# Substitutions in a minibinder against a molybdopterin synthase sulfur carrier subunit

A loop methionine stands out on this site of the molybdopterin synthase sulfur carrier subunit from Lichtheimia. It lies beside a hydrophobic patch of β-sheet with charged residues around the rim, the surface addressed here by a 94-residue helical minibinder. All structures and binding outcomes described below came from computation, not measurement.

Target sequence: MSVQVLYFAGAHDITHIKSEEIAIPPSQSAWTLEALINQLVQKYGDELAKLFEQCMFAVNMEAIDKENTRHVILKPGDEIGIIPPVSGG

Starting binder: MSLVEKVISIAEKILKILKKVAPKSIAYKRVRRAVRALKRVERRKGDKRRRQSVKVLARYIILVVQDFLAEEENIPEEDRKELKKLIKELRKLI

Modelled complex:
Amino acid sequence: MSVQVLYFAGAHDITHIKSEEIAIPPSQSAWTLEALINQLVQKYGDELAKLFEQCMFAVNMEAIDKENTRHVILKPGDEIGIIPPVSGG
Amino acid sequence: MSLVEKVISIAEKILKILKKVAPKSIAYKRVRRAVRALKRVERRKGDKRRRQSVKVLARYIILVVQDFLAEEENIPEEDRKELKKLIKELRKLI
Repeated sequence: MSVQVLYFAGAHDITHIKSEEIAIPPSQSAWTLEALINQLVQKYGDELAKLFEQCMFAVNMEAIDKENTRHVILKPGDEIGIIPPVSGG
Repeated sequence: MSLVEKVISIAEKILKILKKVAPKSIAYKRVRRAVRALKRVERRKGDKRRRQSVKVLARYIILVVQDFLAEEENIPEEDRKELKKLIKELRKLI
């Protein structure tokens, strides 16, 4: 039972991988996007934490505001996109 | 045309090229899912978060296509140029 995290651009530069499967903790009845974000920061450090301040997040193609990450419950097979800024035209 | 309609139009052109040159690629599958999501956003009239959702999905498509272009060496040159043009157009909208 896992979720998939996609790393683009600067996020990929920090993690050195384009995607990662993260196991859902069996001991938690509700594993949130906020908990996942904190776990990734713990794993990859302050560079990722700083990048996350500029990123948008998507769960299954649904945009999630940063103030709502604690309310999003992750399910097996969920796809989480780490979406850094792109140059605007 | 609305912002979401313009984004869908460009995204469908990208998807058509990916279907032709790389129908089994992860890039094609991901852009296809993003187009479906954009169409769901289009149906949510009056939603204050509609513009943000369109922006997120457009960024996702740009990033997926950029990765595809960086990794795929056997794309016809005219298709590579058109994909580059289309993501530039998409970037200007958001």

In the starting model, binder helix 3 lay across the target's F8, M56, I83 and V86, while helices 2 and 3 both touched that methionine, M61. Each candidate was built from the best design so far and compared with it.

## Helices 2 and 3 at the hydrophobic patch

R59N was predicted to be neutral and was not kept. The arginine on binder helix 3 had lain against target M56, I83, P85 and V86, whereas asparagine reached only M56 and V86. Binder Q52 also lost its hydrogen bond to target D65, so these interactions appeared dispensable.

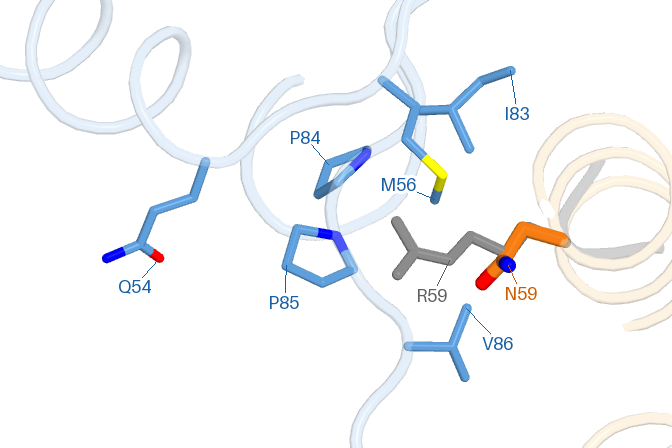
R59N, with the old side chain in gray, the new one in orange, and target residues including M56, I83, P85 and V86 in blue. These views use one predicted model apiece and draw its polar contacts as dashes; the text follows the consensus of the predictions, so the two can differ.

Y60F scored above the starting design and was carried forward. Without its hydroxyl, this helix 3 ring still met target F8, M61 and I83, although it left L6, and binder R30 gained a salt bridge to target E79. A plausible explanation is that such greasy surroundings suited a ring with no polar group to bury.

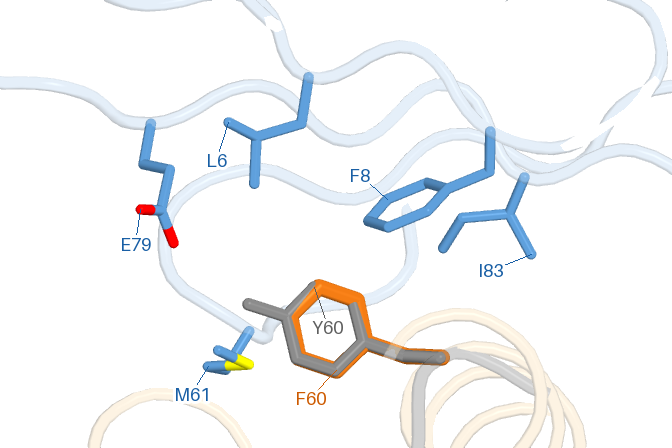
Y60F among target L6, F8, M61, E79 and I83.

A37I/I62W scored far below the best design so far. Isoleucine on helix 2 made fuller contact with target M61, and tryptophan on helix 3 stayed against target V86. However, binder K55 came off target M56 and binder L63 off V86. The added bulk may have shifted helix 3, though neither substitution was tested alone.

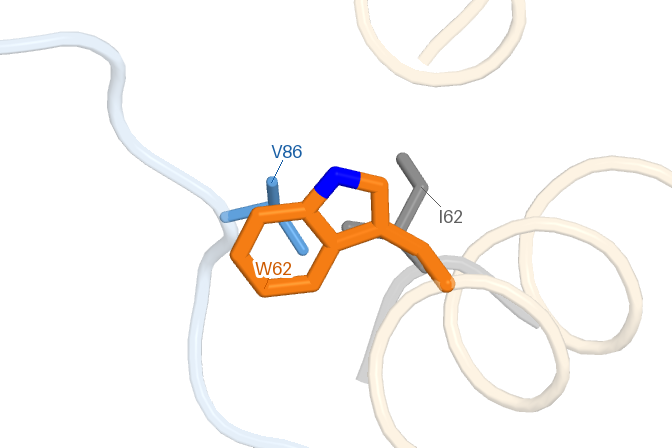
I62W beside target V86.

A34W was predicted to be strongly deleterious. The helix 2 alanine had only grazed target M61, and with tryptophan there the binder could no longer be placed reliably. That light contact probably marked a tight space with no room for an indole ring.

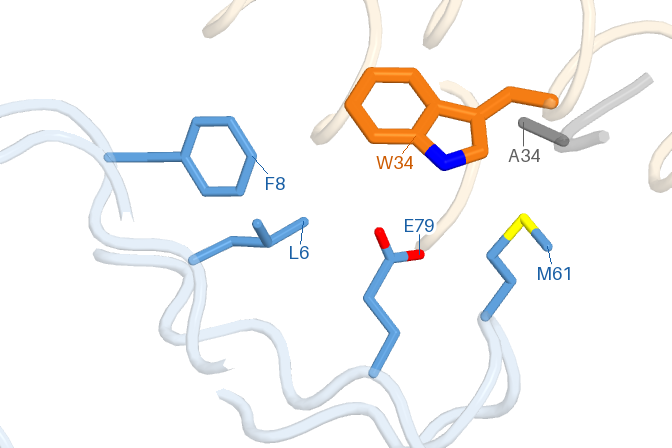
A34W with target L6, F8, M61 and E79.

R44M/L57Q also scored far below the best design so far. Binder loop residue 44 lost its marginal contact with target E62. On helix 3, glutamine traded leucine's packing against target M61 for a hydrogen bond to its backbone, while binder A37 settled against M61. Losing nonpolar cover on the methionine may have outweighed the new bond, but R44M could have contributed.

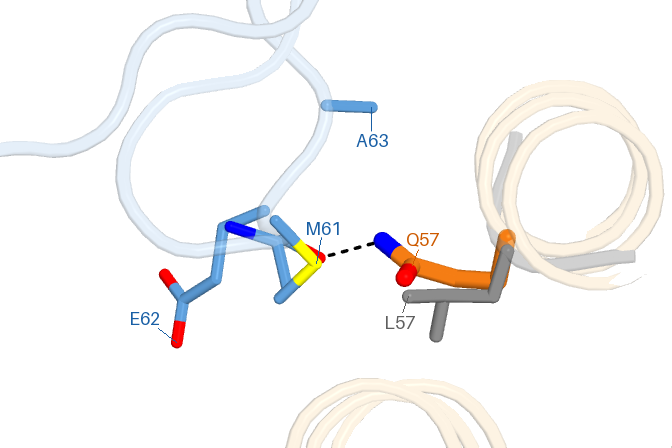
L57Q next to target M61, E62 and A63.

For F60P, the prediction was strongly deleterious. Phenylalanine had spanned target F8, M61 and I83, whereas the proline variant yielded no trustworthy bound arrangement. Proline removes both the aromatic ring and a backbone hydrogen bond donor, so it likely harmed the packing and helix 3 together.

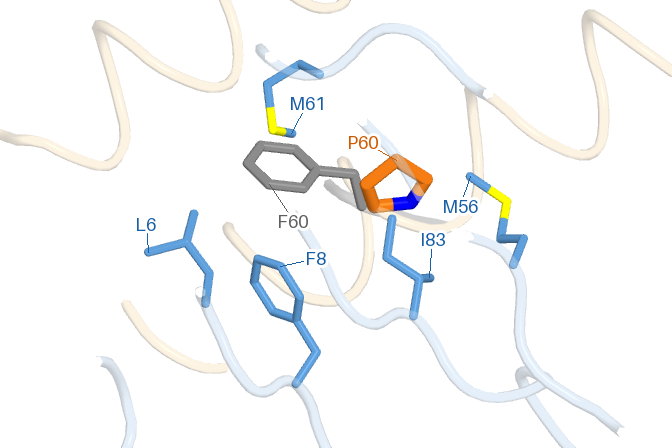
F60P with target L6, F8, M56, M61 and I83.

## The acidic rim and the target's C-terminal tail

R91D scored about level with the best design so far and was not adopted. The helix 4 arginine had rested on target V86, which aspartate only brushed. The salt bridge from binder R30 to target E79 disappeared too, suggesting that neither it nor the positive charge at 91 mattered much.

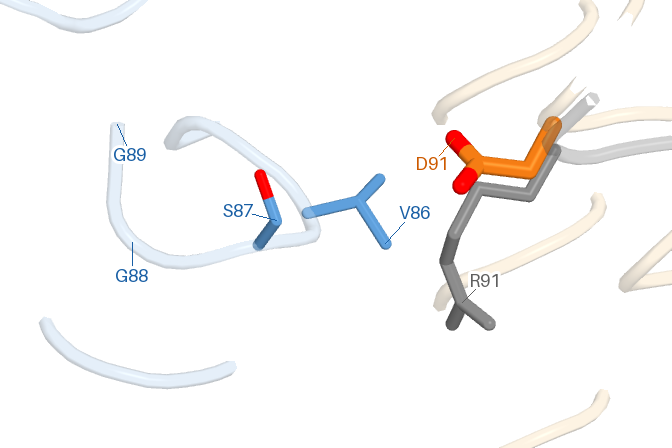
R91D near target V86, S87, G88 and G89.

Q52K/V64T was predicted to be beneficial, and both helix 3 substitutions were carried forward. Glutamine had only skimmed target M56 and D65, but lysine packed against both and formed a salt bridge with D65. Threonine largely withdrew from target F8, and binder R30 lost its bridge to target E79. A lysine facing an acidic rim makes chemical sense, but this pair did not isolate its contribution.

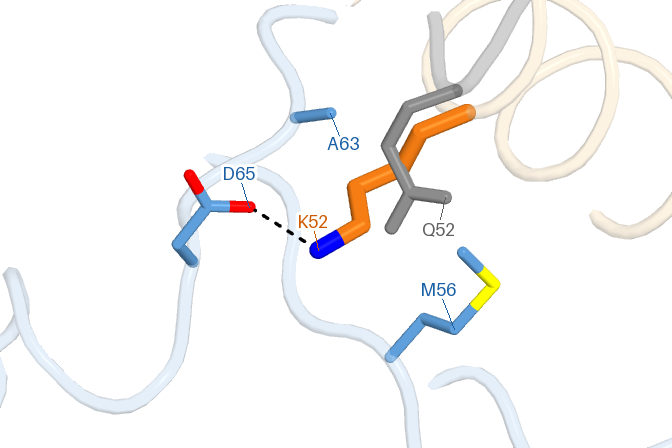
Q52K facing target M56, A63 and D65.

R30K/K92Y scored below the new best design. On helix 2, arginine's packing against target L6 gave way to glancing lysine contacts with L6 and M61. Position 92 on helix 4 had no lasting target contact in either form. Looser packing at 30 was the visible explanation, although tyrosine could have affected the binder's own fold.

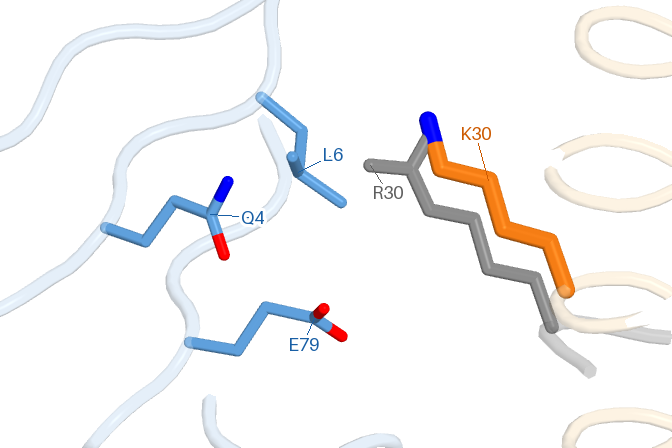
R30K with target Q4, L6 and E79.

V4I/L63F scored above the best design so far, and both substitutions were kept. Position 4 on helix 1 stayed clear of the target. On helix 3, phenylalanine retained leucine's contacts with target F8, I83 and V86 and extended to A9 and P84. Binder R59 gained a hydrogen bond to the P84 backbone, while binder I62 left V86. The broader ring probably filled the space between sheet and tail better, though V4I may have helped internally.

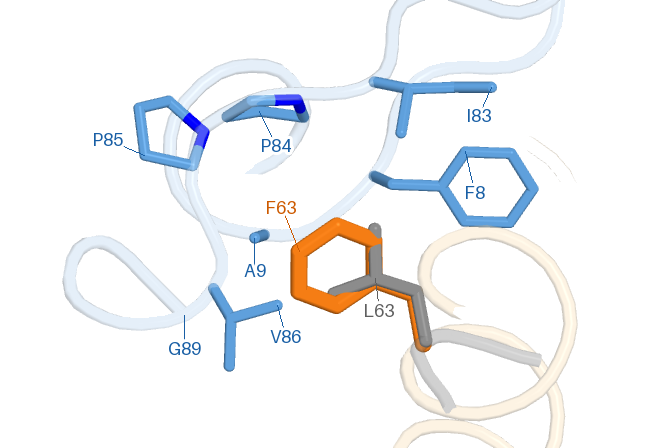
L63F among target F8, A9, I83, P84 and V86.

## Polar contacts and the edges of the interface

Q66N/E71A was predicted to be neutral and was left behind. On helix 3, neither residue at 66 engaged the target, and alanine at 71 removed a salt bridge to target K18. Exposed ion pairs often contribute little because water solvates the separated charges well, which may have applied here.

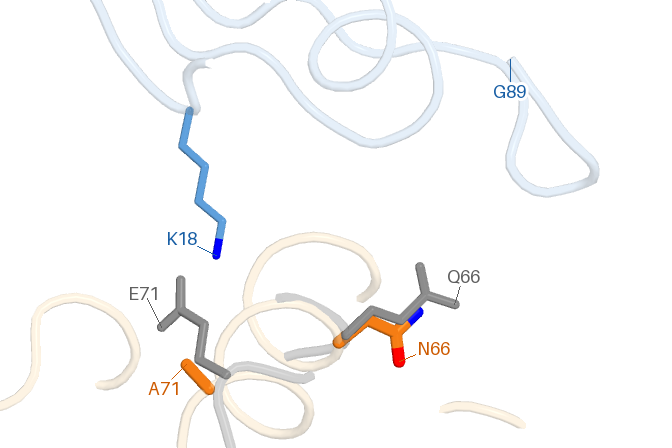
Q66N/E71A with target K18 and G89.

The prediction for R30Q/R91K was deleterious. Glutamine on helix 2 made only faint contact with target L6, M61 and E79, where arginine had lain against L6. Lysine on helix 4 kept the contact with target V86, and binder R59 gained a hydrogen bond to the backbone of target I83. Since position 91 had tolerated aspartate earlier, losing R30 was the likelier cause.

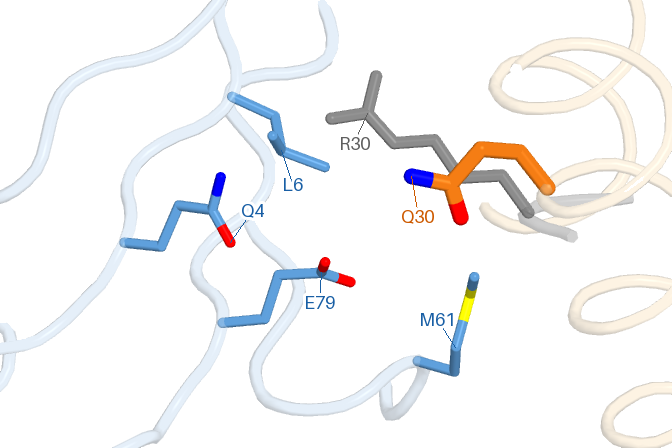
R30Q beside target Q4, L6, M61 and E79.

I94V scored on a par with the best design so far and was not retained. At the binder's C-terminus, valine sat more fully against target V86 than isoleucine had, but binder R91 lost its contact there. One peripheral contact seemed to replace another.

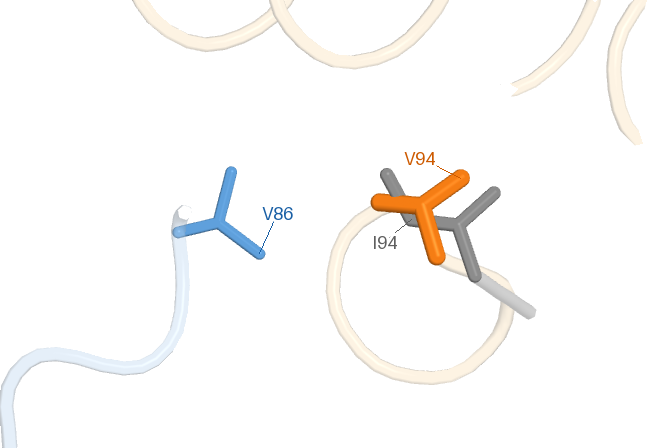
I94V near target V86.

K52N was likewise predicted to be neutral, so lysine stayed. Asparagine on helix 3 still touched target M56 but lost the packing and salt bridge with D65, and binder R49 lost its hydrogen bond to the backbone of target A63. This cautioned against attributing the earlier Q52K/V64T gain to the salt bridge alone.

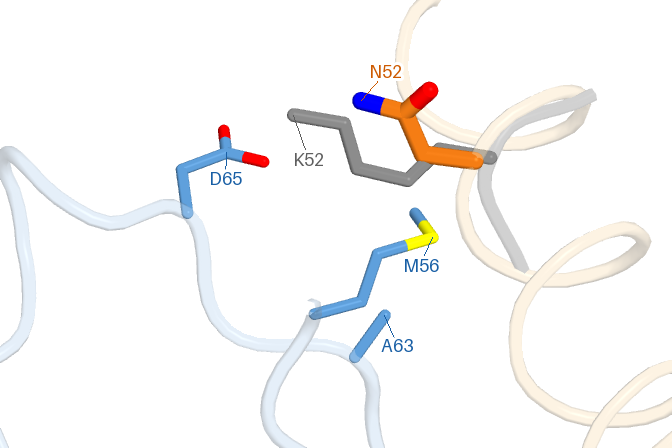
K52N with target M56, A63 and D65.

R33E/E71M scored below the best design so far. The helix 2 arginine had both covered target M61 and paired with target E79. Glutamate hardly reached M61 and brought a like charge near E79. Methionine on helix 3 gave up the bridge to target K18, but that loss had been tolerated with E71A, making R33E the more probable cause.

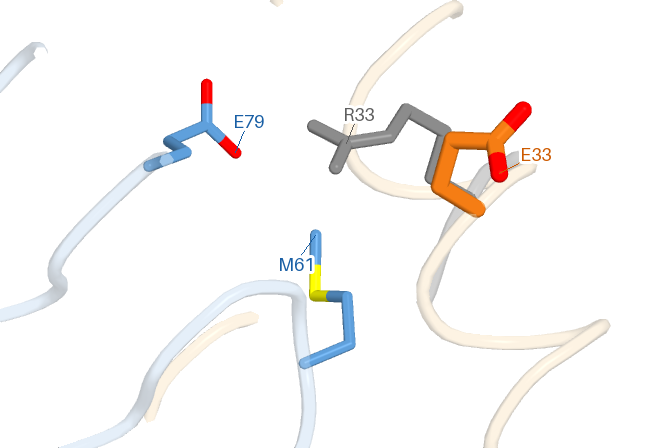
R33E facing target M61 and E79.

R49L/R59G scored about the same as the best design so far and was not kept. In the binder loop, leucine lost the hydrogen bond to target A63 and the salt bridge to D65. On helix 3, glycine reduced arginine's broad contacts to traces at target I83 and V86, and binder K52 left target M56. Binder I62 and I94 moved onto V86, perhaps compensating, but the contacts did not really explain why so much could go.

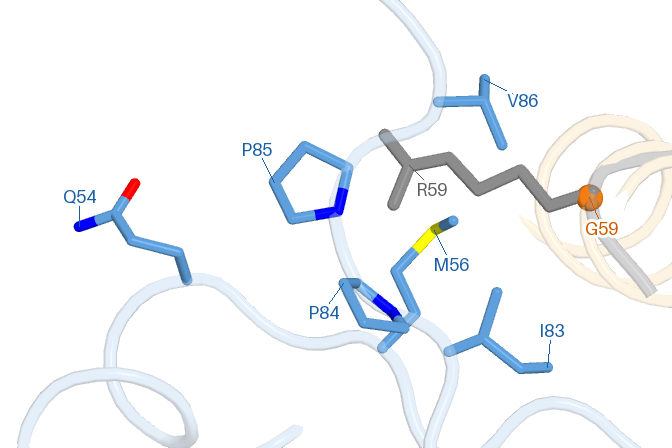
R59G with target M56, I83, P84, P85 and V86.

D67G/I94L was predicted to be deleterious. Glycine removed the helix 3 aspartate's contact with target K18, and the terminal leucine lost isoleucine's slight touch on target V86. Glycine's poor helix propensity may have mattered as much as either contact, although the two substitutions were not separated.

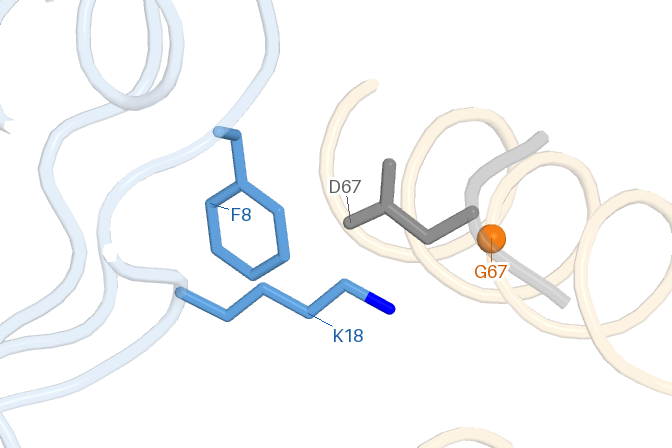
D67G near target F8 and K18.

## The whole interface

The best design overall carried V4I/Q52K/Y60F/L63F/V64T. It scored far above the starting design, and its interface was predicted with confidence.

Final binder: MSLIEKVISIAEKILKILKKVAPKSIAYKRVRRAVRALKRVERRKGDKRRRKSVKVLARFIIFTVQDFLAEEENIPEEDRKELKKLIKELRKLI

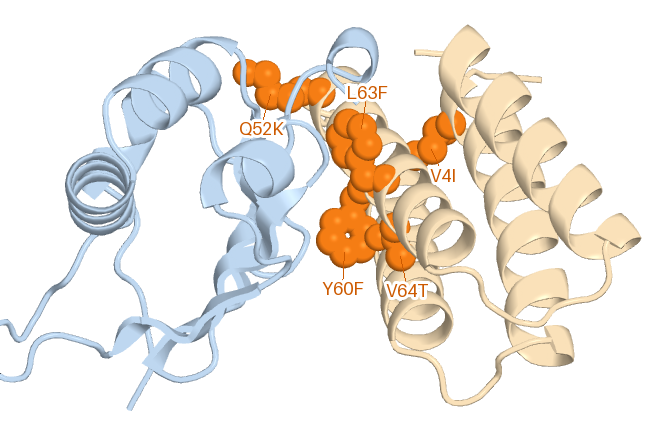
The final complex, with the target in pale blue, the binder in pale orange and side chains that differ from the start as orange spheres.

The predictions favored a nonpolar, aromatic center on binder helix 3. In the final model, F60 met target L6, F8, M61 and I83, while F63 reached from target F8 and A9 to I83, P84 and V86. Y60F was the only gain traced to a single substitution. Around target M61, the preferred binder residues were leucine at 57, a small alanine at 34 and arginines at 30 and 33, whose long side chains offer packing as well as positive charge near target E79. The evidence for 30, 33, 57 and 63 came from paired substitutions.

Binder positions 49, 52, 59, 66, 71, 91 and 94 each accepted a replacement with little predicted effect, even where a salt bridge vanished. The predictions argued most directly against proline at 60 and tryptophan at 34. With less certainty, they also disfavored added bulk at 37 and 62 together, a polar residue at 57, negative charge at 33 and glycine at 67.